Fitting an antibody to the strands and loops of MipA

A site that mixes exposed backbone, nonpolar side chains and charges poses a problem of compensation: a binder must replace the water it strips from polar groups while fitting closely around the rest. Here the target is the structural protein MipA from Moraxellaceae, and the binder is an antibody Fv, numbered sequentially along each chain. All structures and binding effects are computed, not measured, and may be mistaken.

Target: MVGTSYMRITPYGGFKAQVETDALGRSDGTSAKVAHLSRFKAMDDKITIYPELGLQWYNDKYNNYYFGVSEQESRRTGIKAYNADSSITPYVNVSASYAISPRWSAFISQHLEYLSDEQKDSPLVDNRVDSKTKIGFNYQF

Starting design: VH: QVQLQESGPGLVKPSETLSLTCSVSGASVNNDIWIWIRQPAGKGLEWIGRFLPGFTPNYNPSLRSRVTMSVDTSKNQFSLKLTSVTAADTAVYYCARDLGNGFGPAGAAYWGQGTLVTVSS VL: DIQMTQSPATLSASVGDRVSITCRASQSVGSFLAWYQQKPGKAPKLLIYKASSLQSGVPSRFSGSGSGSEFTLTISSLQPDDFAIYYCQQNFNDHPTFGQGTKVEIK

A model of the two together, with the target as the first chain:
């Protein structure tokens, strides 16, 4: 995925606009998002929480790559054929980081996305809510 | 706990570029809103600009064509460049850190002690 | 640009007096207003943010009020340490602007 983003601060928090497209030719899909970004500090700056609330647009090529079932795939697998159109989905991401030392931090991130009708109606989708968890460490050089 | 210290040349020739650096201790330069403010002798405060690394900076419109702010993460510093200076740019320059309420600026809570920059031949 | 106008320009008062400084914005800034104190040769110090929130370490004799386009900084009982210049600043838009300052001096 290749993309560009624009982020700015305002008195109401941060705002991000981002566009990405598949430069490797797998999906040829394009997605875009707009989001509100926040940051809250606790425990004398040892804990920082990063809420992000946004809207994600996906074009039809993106949605067909991940949620579509072609006629050939349907015949091969027995799964109902499905052709998805473009969609807009709301999401929330909350990340938290903990300062272990001046250079090391640990983080956890939870992403929840409420799938659109175009995505939910795919025979490949069992749940309307897409949930992802990330955990890791950062080192500041 | 958070400390800011301005550094740079105190004398700059007209038409040249004013370059200042703010050294930050007690906080990471990557995660806060950083501000430059100046004050000519005997006059009021003039806001120059602010930025949060990774975000589009905001600059005073009257200075926008001459101002660049940047960060050096490895040294935990942020910087101001003001091009094509004149005597009107003579002032005490302050670096500051916003109170920081989740990317919403509220006010400069931490200040450097200030550095005088004189523009003179 | 949003212009911030302070009144009075100079305020003469005695220790123990209740004093008030007014800041008026050329358009509404909601509650995005800060107050600063500056003593000669020193950097400004944040007193009040978001119109009425007291910054940590600032004495409770300082208070802020107002919203929209008119704001007031009040010192309930003036102390010798309070003789200084006071600035308001709006933080509503992409070009925060300061008022011209109010000098509080000994009567």
């Amino acid at each position: 995925m290749v993309g560009t983003s624009y982020m700015r601060i305002t008195p109401y928090g941060g705002f991000k606009a981002q566009v990405e497209t598949d430069a490797l030719g797998r999906s040829d899909g394009t997605s875009a998002k707009v989001a509100h970004l926040s940051r809250f500090k606790a425990m004398d700056d040892k804990i920082t929480i990063y809420p992000e609330l946004g809207l994600q647009w996906y074009n039809d090529k993106y949605n067909n790559y991940y949620f579509g079932v072609s006629e050939q795939e349907s015949r091969r697998t027995g799964i109902k054929a499905y052709n998805a159109d473009s969609s807009i989905t709301p999401y929330v991401n909350v990340s938290a980081s903990y300062a272990i030392s001046p250079r090391w931090s640990a983080f956890i991130s939870q992403h929840l996305e409420y799938l659109s009708d175009e995505q939910k109606d795919s025979p490949l989708v069992d749940n309307r809510v897409d949930s992802k968890t990330k955990i890791g460490f950062n080192y500041q050089f | 706990q958070v400390q800011l210290q301005e550094s740079g040349p105190g004398l700059v020739k007209p038409s040249e570029t004013l370059s200042l650096t703010c050294s930050v201790s007690g906080a990471s330069v990557n995660n806060d809103i950083w501000i430059w403010i100046r004050q000519p002798a005997g006059k009021g405060l003039e806001w120059i600009g602010r930025f949060l690394p990774g975000f589009t900076p905001n600059y005073n419109p009257s200075l926008r064509s001459r101002v660049t702010m940047s960060v050096d993460t490895s040294k935990n510093q942020f910087s101001l460049k003001l091009t094509s200076v004149t005597a009107a740019d003579t002032a005490v320059y302050y670096c500051a850190r916003d109170l920081g309420n989740g990317f919403g600026p509220a006010g400069a809570a931490y200040w450097g002690q200030g550095t005088l920059v004189t523009v003179s031949s | 640009d949003i212009q911030m106008t302070q009144s009075p320009a100079t305020l003469s008062a005695s220790v123990g007096d209740r004093v008030s400084i007014t800041c008026r914005a050329s358009q509404s800034v909601g509650s995005f207003l800060a107050w600063y104190q500056q003593k000669p040769g020193k950097a400004p110090k944040l007193l009040i943010y978001k119109a009425s929130s007291l910054q940590s370490g600032v004495p409770s004799r300082f208070s802020g009020s107002g919203s929209g386009s008119e704001f007031t900084l009040t010192i309930s009982s003036l102390q010798p340490d309070d003789f200084a210049i006071y600035y308001c600043q709006q933080n509503f838009n992409d070009h925060p602007t300061f008022g011209q300052g109010t000098k509080v001096e000994i009567k």

The site comprises target strand residues Y6 to I9 and L37 to R39, with G14, K41, Y50 and the loop from T10 to G13. Each step edits the parent, the best design so far.

Step 1 is heavy-chain F103Y + light-chain N91S. The phenylalanine lies against target G13, G14, L37, S38, R39 and Y50, while the asparagine grazes target P11. The predicted consequence for complex formation is a gain, and both edits are kept. The tyrosine covers nearly the same patch, exchanging Y50 for I9, and the serine still only grazes P11. Glycines leave room for a flat ring near the backbone, and a hydroxyl may suit the polar surroundings.

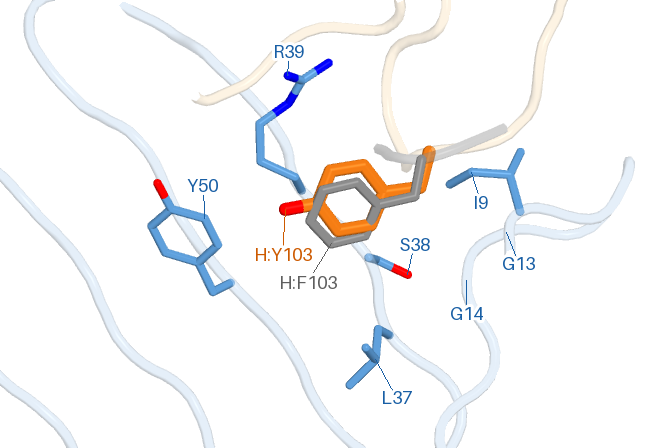
Heavy-chain F103Y beside target G13, G14, L37 and R39, with the old side chain gray, the new one orange and the target blue. These views use one predicted model apiece and draw its polar contacts as dashes; the text counts only contacts that most of the models share.

Step 2 is heavy-chain F55A + T56W. The phenylalanine packs against target M7, R8, I9 and L37; the threonine touches Y6 and makes two hydrogen bonds to the M7 backbone. The binder's modelled hold is weaker, and the parent stays. Alanine reaches only M7 and I9, and tryptophan keeps only the bond between backbones. Losing both nonpolar cover and the threonine hydroxyl probably explains the decline.

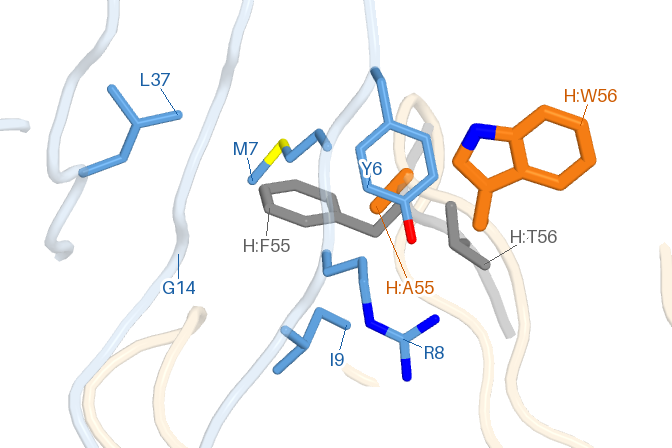
Heavy-chain F55A + T56W with target Y6, M7, R8, I9 and L37.

Step 3 is heavy-chain D32Y + N101P. The aspartate forms salt bridges with target R39 and K41, and the asparagine rests on F40. The pair is predicted to be beneficial and is carried forward. Tyrosine hydrogen-bonds to target D45, while proline packs on K41 and bonds through its backbone to R39. Heavy-chain R97 also no longer sits close to the like-charged K41. Less repulsion and a stiffer loop may outweigh the lost salt bridges.

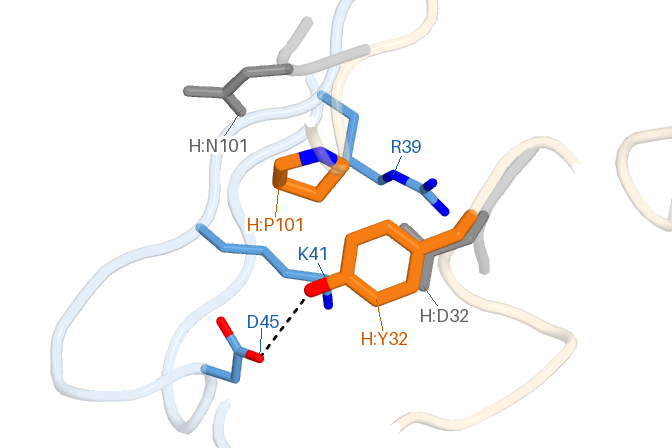
Heavy-chain D32Y + N101P with target R39, K41 and D45, the old binder overlaid on the new pose.

Step 4 is heavy-chain F55V + N58A. The ring covers target M7, R8, I9 and L37, and the asparagine brushes I9. Interaction is expected to be strongly disfavoured, so the edits are dropped. Valine loses R8 and L37, alanine makes no steady contact, and heavy-chain T56 loses its hydrogen bonds to M7. The ring may help hold its neighbour against the target strand.

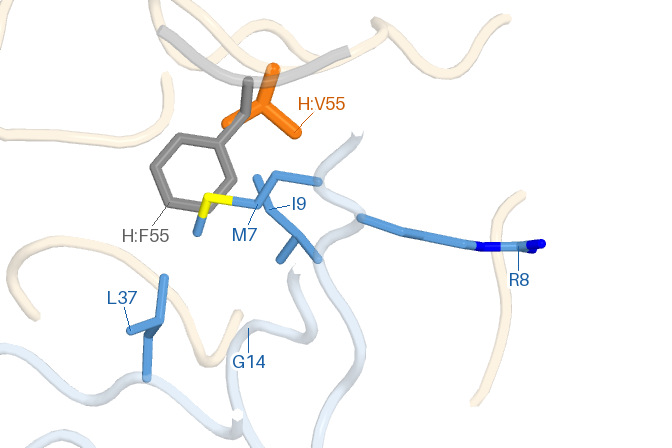
Heavy-chain F55V with target M7, R8, I9 and L37.

Step 5 is heavy-chain G102Y + G104Y. The first glycine skims target R39, the second T10, P11 and G13. In the model the complex seems far more loosely bound, and the parent stands. The new rings pack on target R39 and Y50 and on Y12, G13 and S38, but heavy-chain P101 loses its grip on R39 and K41. The added bulk probably distorts a loop that relies on glycine to turn.

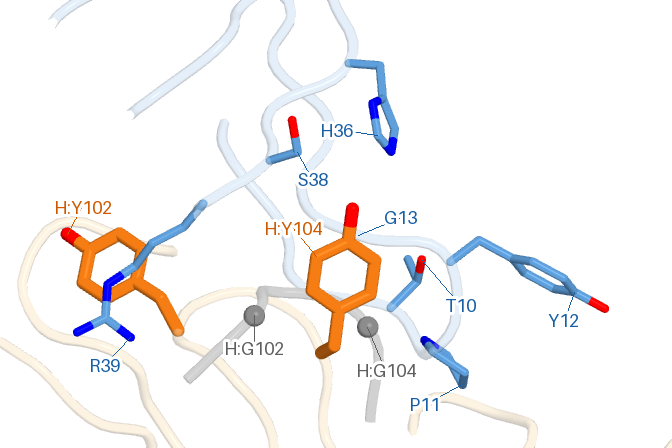
Heavy-chain G102Y + G104Y with target Y12, G13, S38 and R39.

Step 6 is heavy-chain Y103A + light-chain F32Y. The tyrosine spans target I9, G13, G14 and L37 to R39, and the phenylalanine lies on P11 and Y12. The computed result is a large loss, and neither edit survives. No reliable pose emerges, so contacts cannot explain it, though removing a central ring is a likelier cause than adding a hydroxyl.

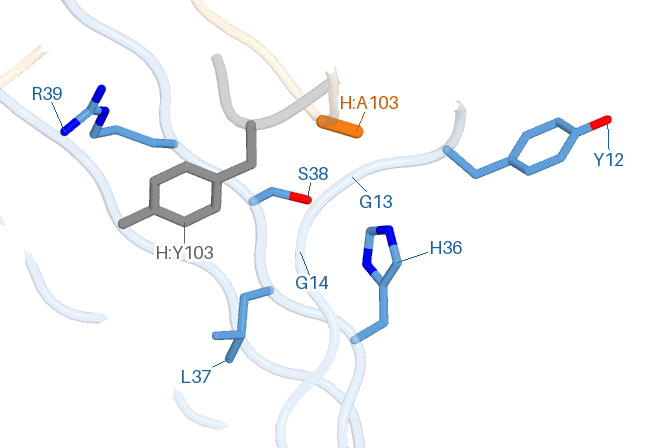
Heavy-chain Y103A, placed on the parent's pose, with target G13, G14, L37 and R39.

Step 7 is heavy-chain G104M + P105M. The glycine lightly touches the target loop, and the proline packs on I9. The predicted hold is much weaker, leaving the parent in place. The methionines meet target Y12 and I9 respectively, so the contacts show no obvious defect. Glycine and proline may be needed for the loop's shape.

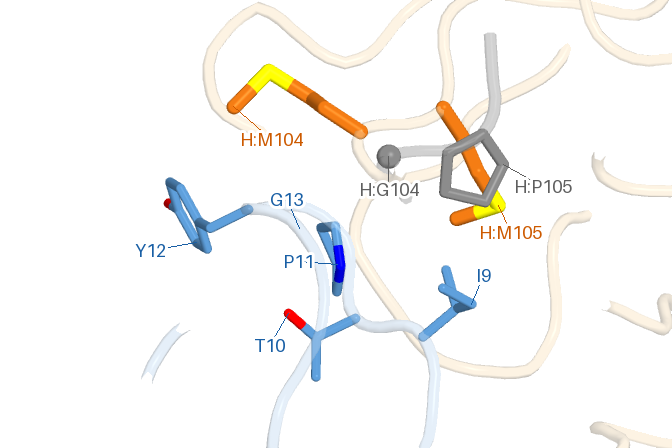
Heavy-chain G104M + P105M with target I9, P11, Y12 and G13.

Step 8 is heavy-chain N31S + Y103E. The asparagine packs on target K41 and bonds through its backbone to R39; the tyrosine fills the patch around G13. The pair is predicted to be highly detrimental and is discarded. Serine keeps the R39 bond and adds one to K41, but glutamate makes only a backbone bond to G13. The lost ring packing is the probable cost.

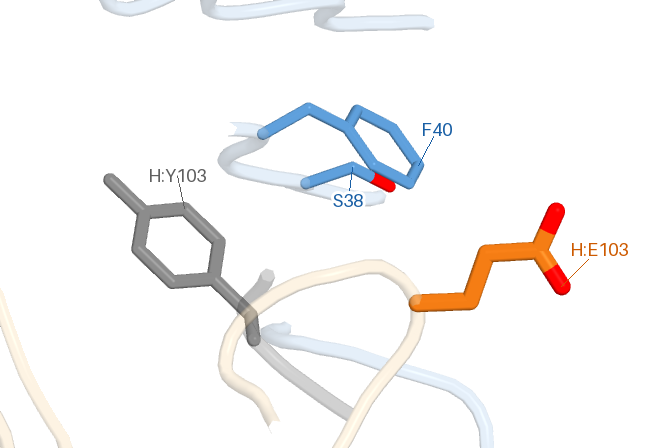
Heavy-chain Y103E with target S38 and F40, the old binder overlaid on the new pose.

Step 9 is heavy-chain G102D + Y103E, replacing the glycine beside target R39 and the ring on G13 and G14. Interaction is expected to be heavily disfavoured, and the parent remains. The variant has no dependable pose to interpret. A nearby arginine apparently does not make acids a substitute for shape.

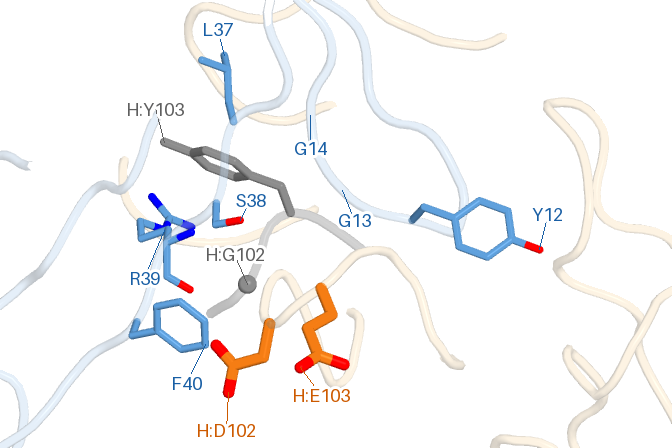
Heavy-chain G102D + Y103E, placed on the parent's pose, with target G13, G14 and R39.

Step 10 is heavy-chain N31Y + P101W. Both original residues pack on target K41 and make backbone bonds to R39. The modelled complex seems about as tightly bound, so the parent is retained. Both backbone bonds persist, tyrosine hydrogen-bonds to target Q140, and tryptophan spreads over R39, F40, K41 and T48. This edge seems to accept bulk without rewarding it.

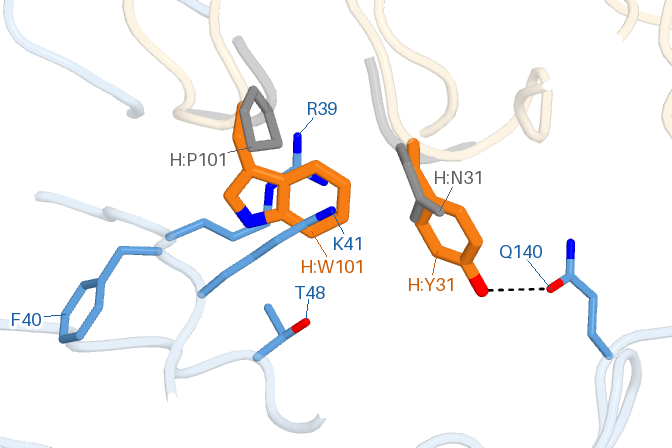
Heavy-chain N31Y + P101W with target R39, F40, K41, T48 and Q140.

Step 11 is heavy-chain L52D + Y103P. Both old side chains touch target I9, the tyrosine also covering the glycine patch. The prediction for complex formation is a large loss, and the pair is rejected. Aspartate gains a salt bridge to target R39, and proline touches F40 and makes a backbone bond to G13. Heavy-chain N31 and P101, however, lose their bonds to R39. One ion pair seems unable to repay the lost packing and hydrogen bonds.

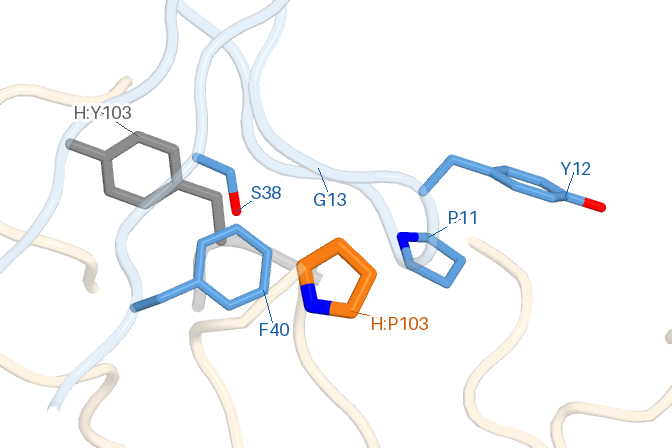
Heavy-chain Y103P with target G13, S38 and F40, the old binder overlaid on the new pose.

Step 12 is heavy-chain G102W + Y103S, again changing the glycine near target R39 and the ring beside it. The computed hold is far weaker, and the parent is unchanged. The new residues make only backbone bonds, to target R39 and G13 respectively. An aromatic group one position earlier apparently cannot take over the vacated patch.

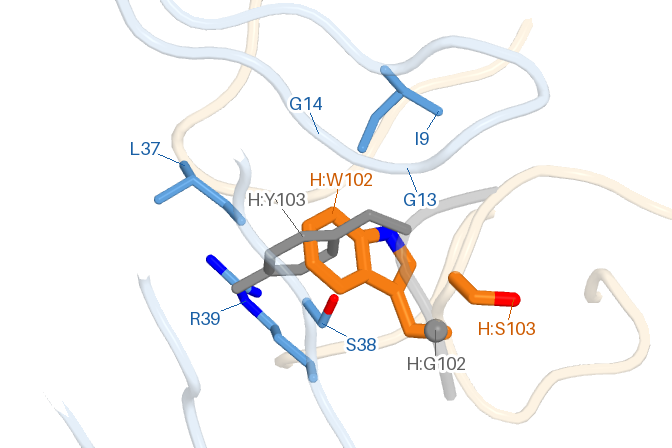
Heavy-chain G102W + Y103S with target G13, G14, L37 and R39, the old binder overlaid on the new pose.

Step 13 is light-chain S91N + F92K, at two residues that graze target P11. The pair is predicted to be about neutral and is not adopted. Both contacts stay slight, with lysine also brushing Y12. Since restoring asparagine shows no clear cost here, the tyrosine probably mattered more in step 1, although it is never tested alone.

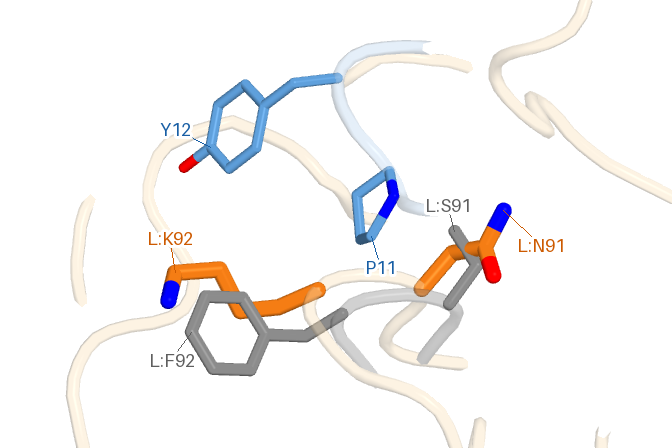
Light-chain S91N + F92K with target P11 and Y12.

Step 14 is heavy-chain F55L + Y103W, altering two rings that share target I9 and L37. Interaction is expected to be sharply disfavoured, so the parent stays. With no trustworthy pose the cause is uncertain, but leucine may be too small, tryptophan too large, or both.

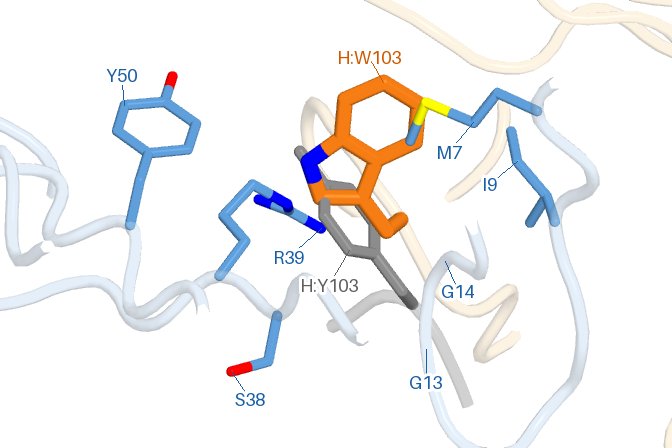
Heavy-chain Y103W with target I9, G13, G14 and R39.

Step 15 is heavy-chain Y103R + light-chain F32I. The old rings cover the target's glycine patch and its P11 and Y12 respectively. The complex is predicted to be much more loosely bound, and the edits are dropped. No pose is settled enough to show why. Two flat surfaces disappear, and arginine may also be repelled by target R39.

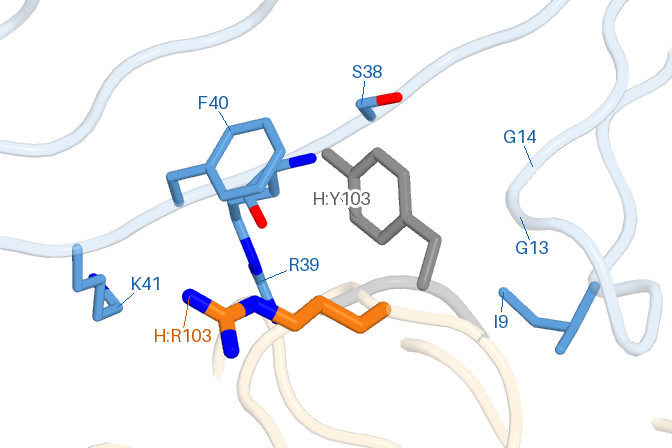
Heavy-chain Y103R, placed on the parent's pose, with target G13, G14, R39 and K41.

Step 16 is heavy-chain N31D + N58D. The first asparagine contacts target R39 and K41, and the second barely reaches I9. The predicted consequence is a gain, and both edits are kept. The first aspartate preserves the old contacts and adds a salt bridge to K41; the second pairs with target R8. Exchanging amide for carboxylate probably works because it adds complementary charge with little change of shape.

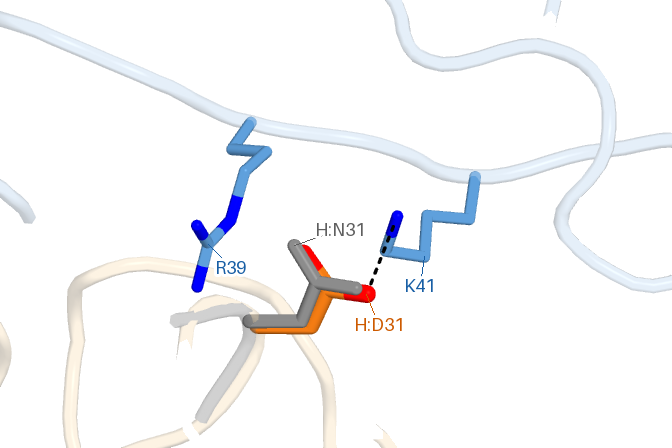
Heavy-chain N31D with target R39 and K41.

This design is the best overall, predicted to bind far better than the start and with a confidently modelled interface. It carries heavy-chain N31D + D32Y + N58D + N101P + F103Y and light-chain N91S.

Final design: VH: QVQLQESGPGLVKPSETLSLTCSVSGASVNDYIWIWIRQPAGKGLEWIGRFLPGFTPDYNPSLRSRVTMSVDTSKNQFSLKLTSVTAADTAVYYCARDLGPGYGPAGAAYWGQGTLVTVSS VL: DIQMTQSPATLSASVGDRVSITCRASQSVGSFLAWYQQKPGKAPKLLIYKASSLQSGVPSRFSGSGSGSEFTLTISSLQPDDFAIYYCQQSFNDHPTFGQGTKVEIK

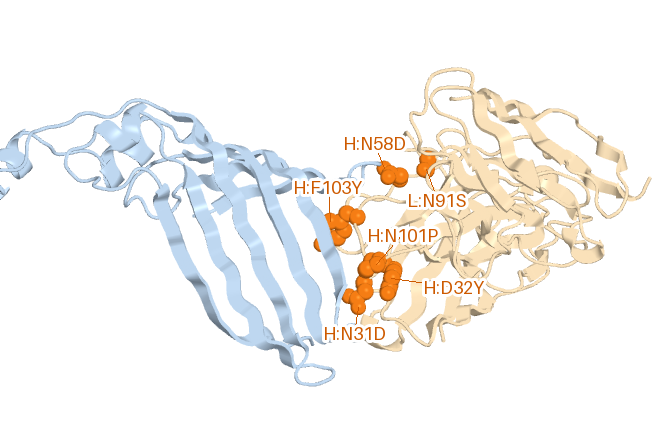
The final complex, with the target pale blue, the binder pale orange and the changed side chains as orange spheres.

The predictions favor an interface built on two heavy-chain rings: tyrosine at 103 over target G13, G14 and L37 to R39, and phenylalanine at 55 over M7 to I9 and L37. Around them, heavy-chain T56 bonds to the target M7 backbone, and the backbone at heavy-chain 30, 31 and 101 bonds to R39. Light-chain F32 covers target P11 and Y12. Acids suit the margins, with heavy-chain D31 facing target K41, and heavy-chain D58 and light-chain D94 facing R8.

Because edits come in pairs, individual contributions remain inferred. The pattern nevertheless argues against shrinking heavy-chain F55, putting small, charged or oversized residues at heavy-chain 103, or replacing the glycines on either side of it. Added charge is favored where it leaves the ring packing and backbone hydrogen bonds intact.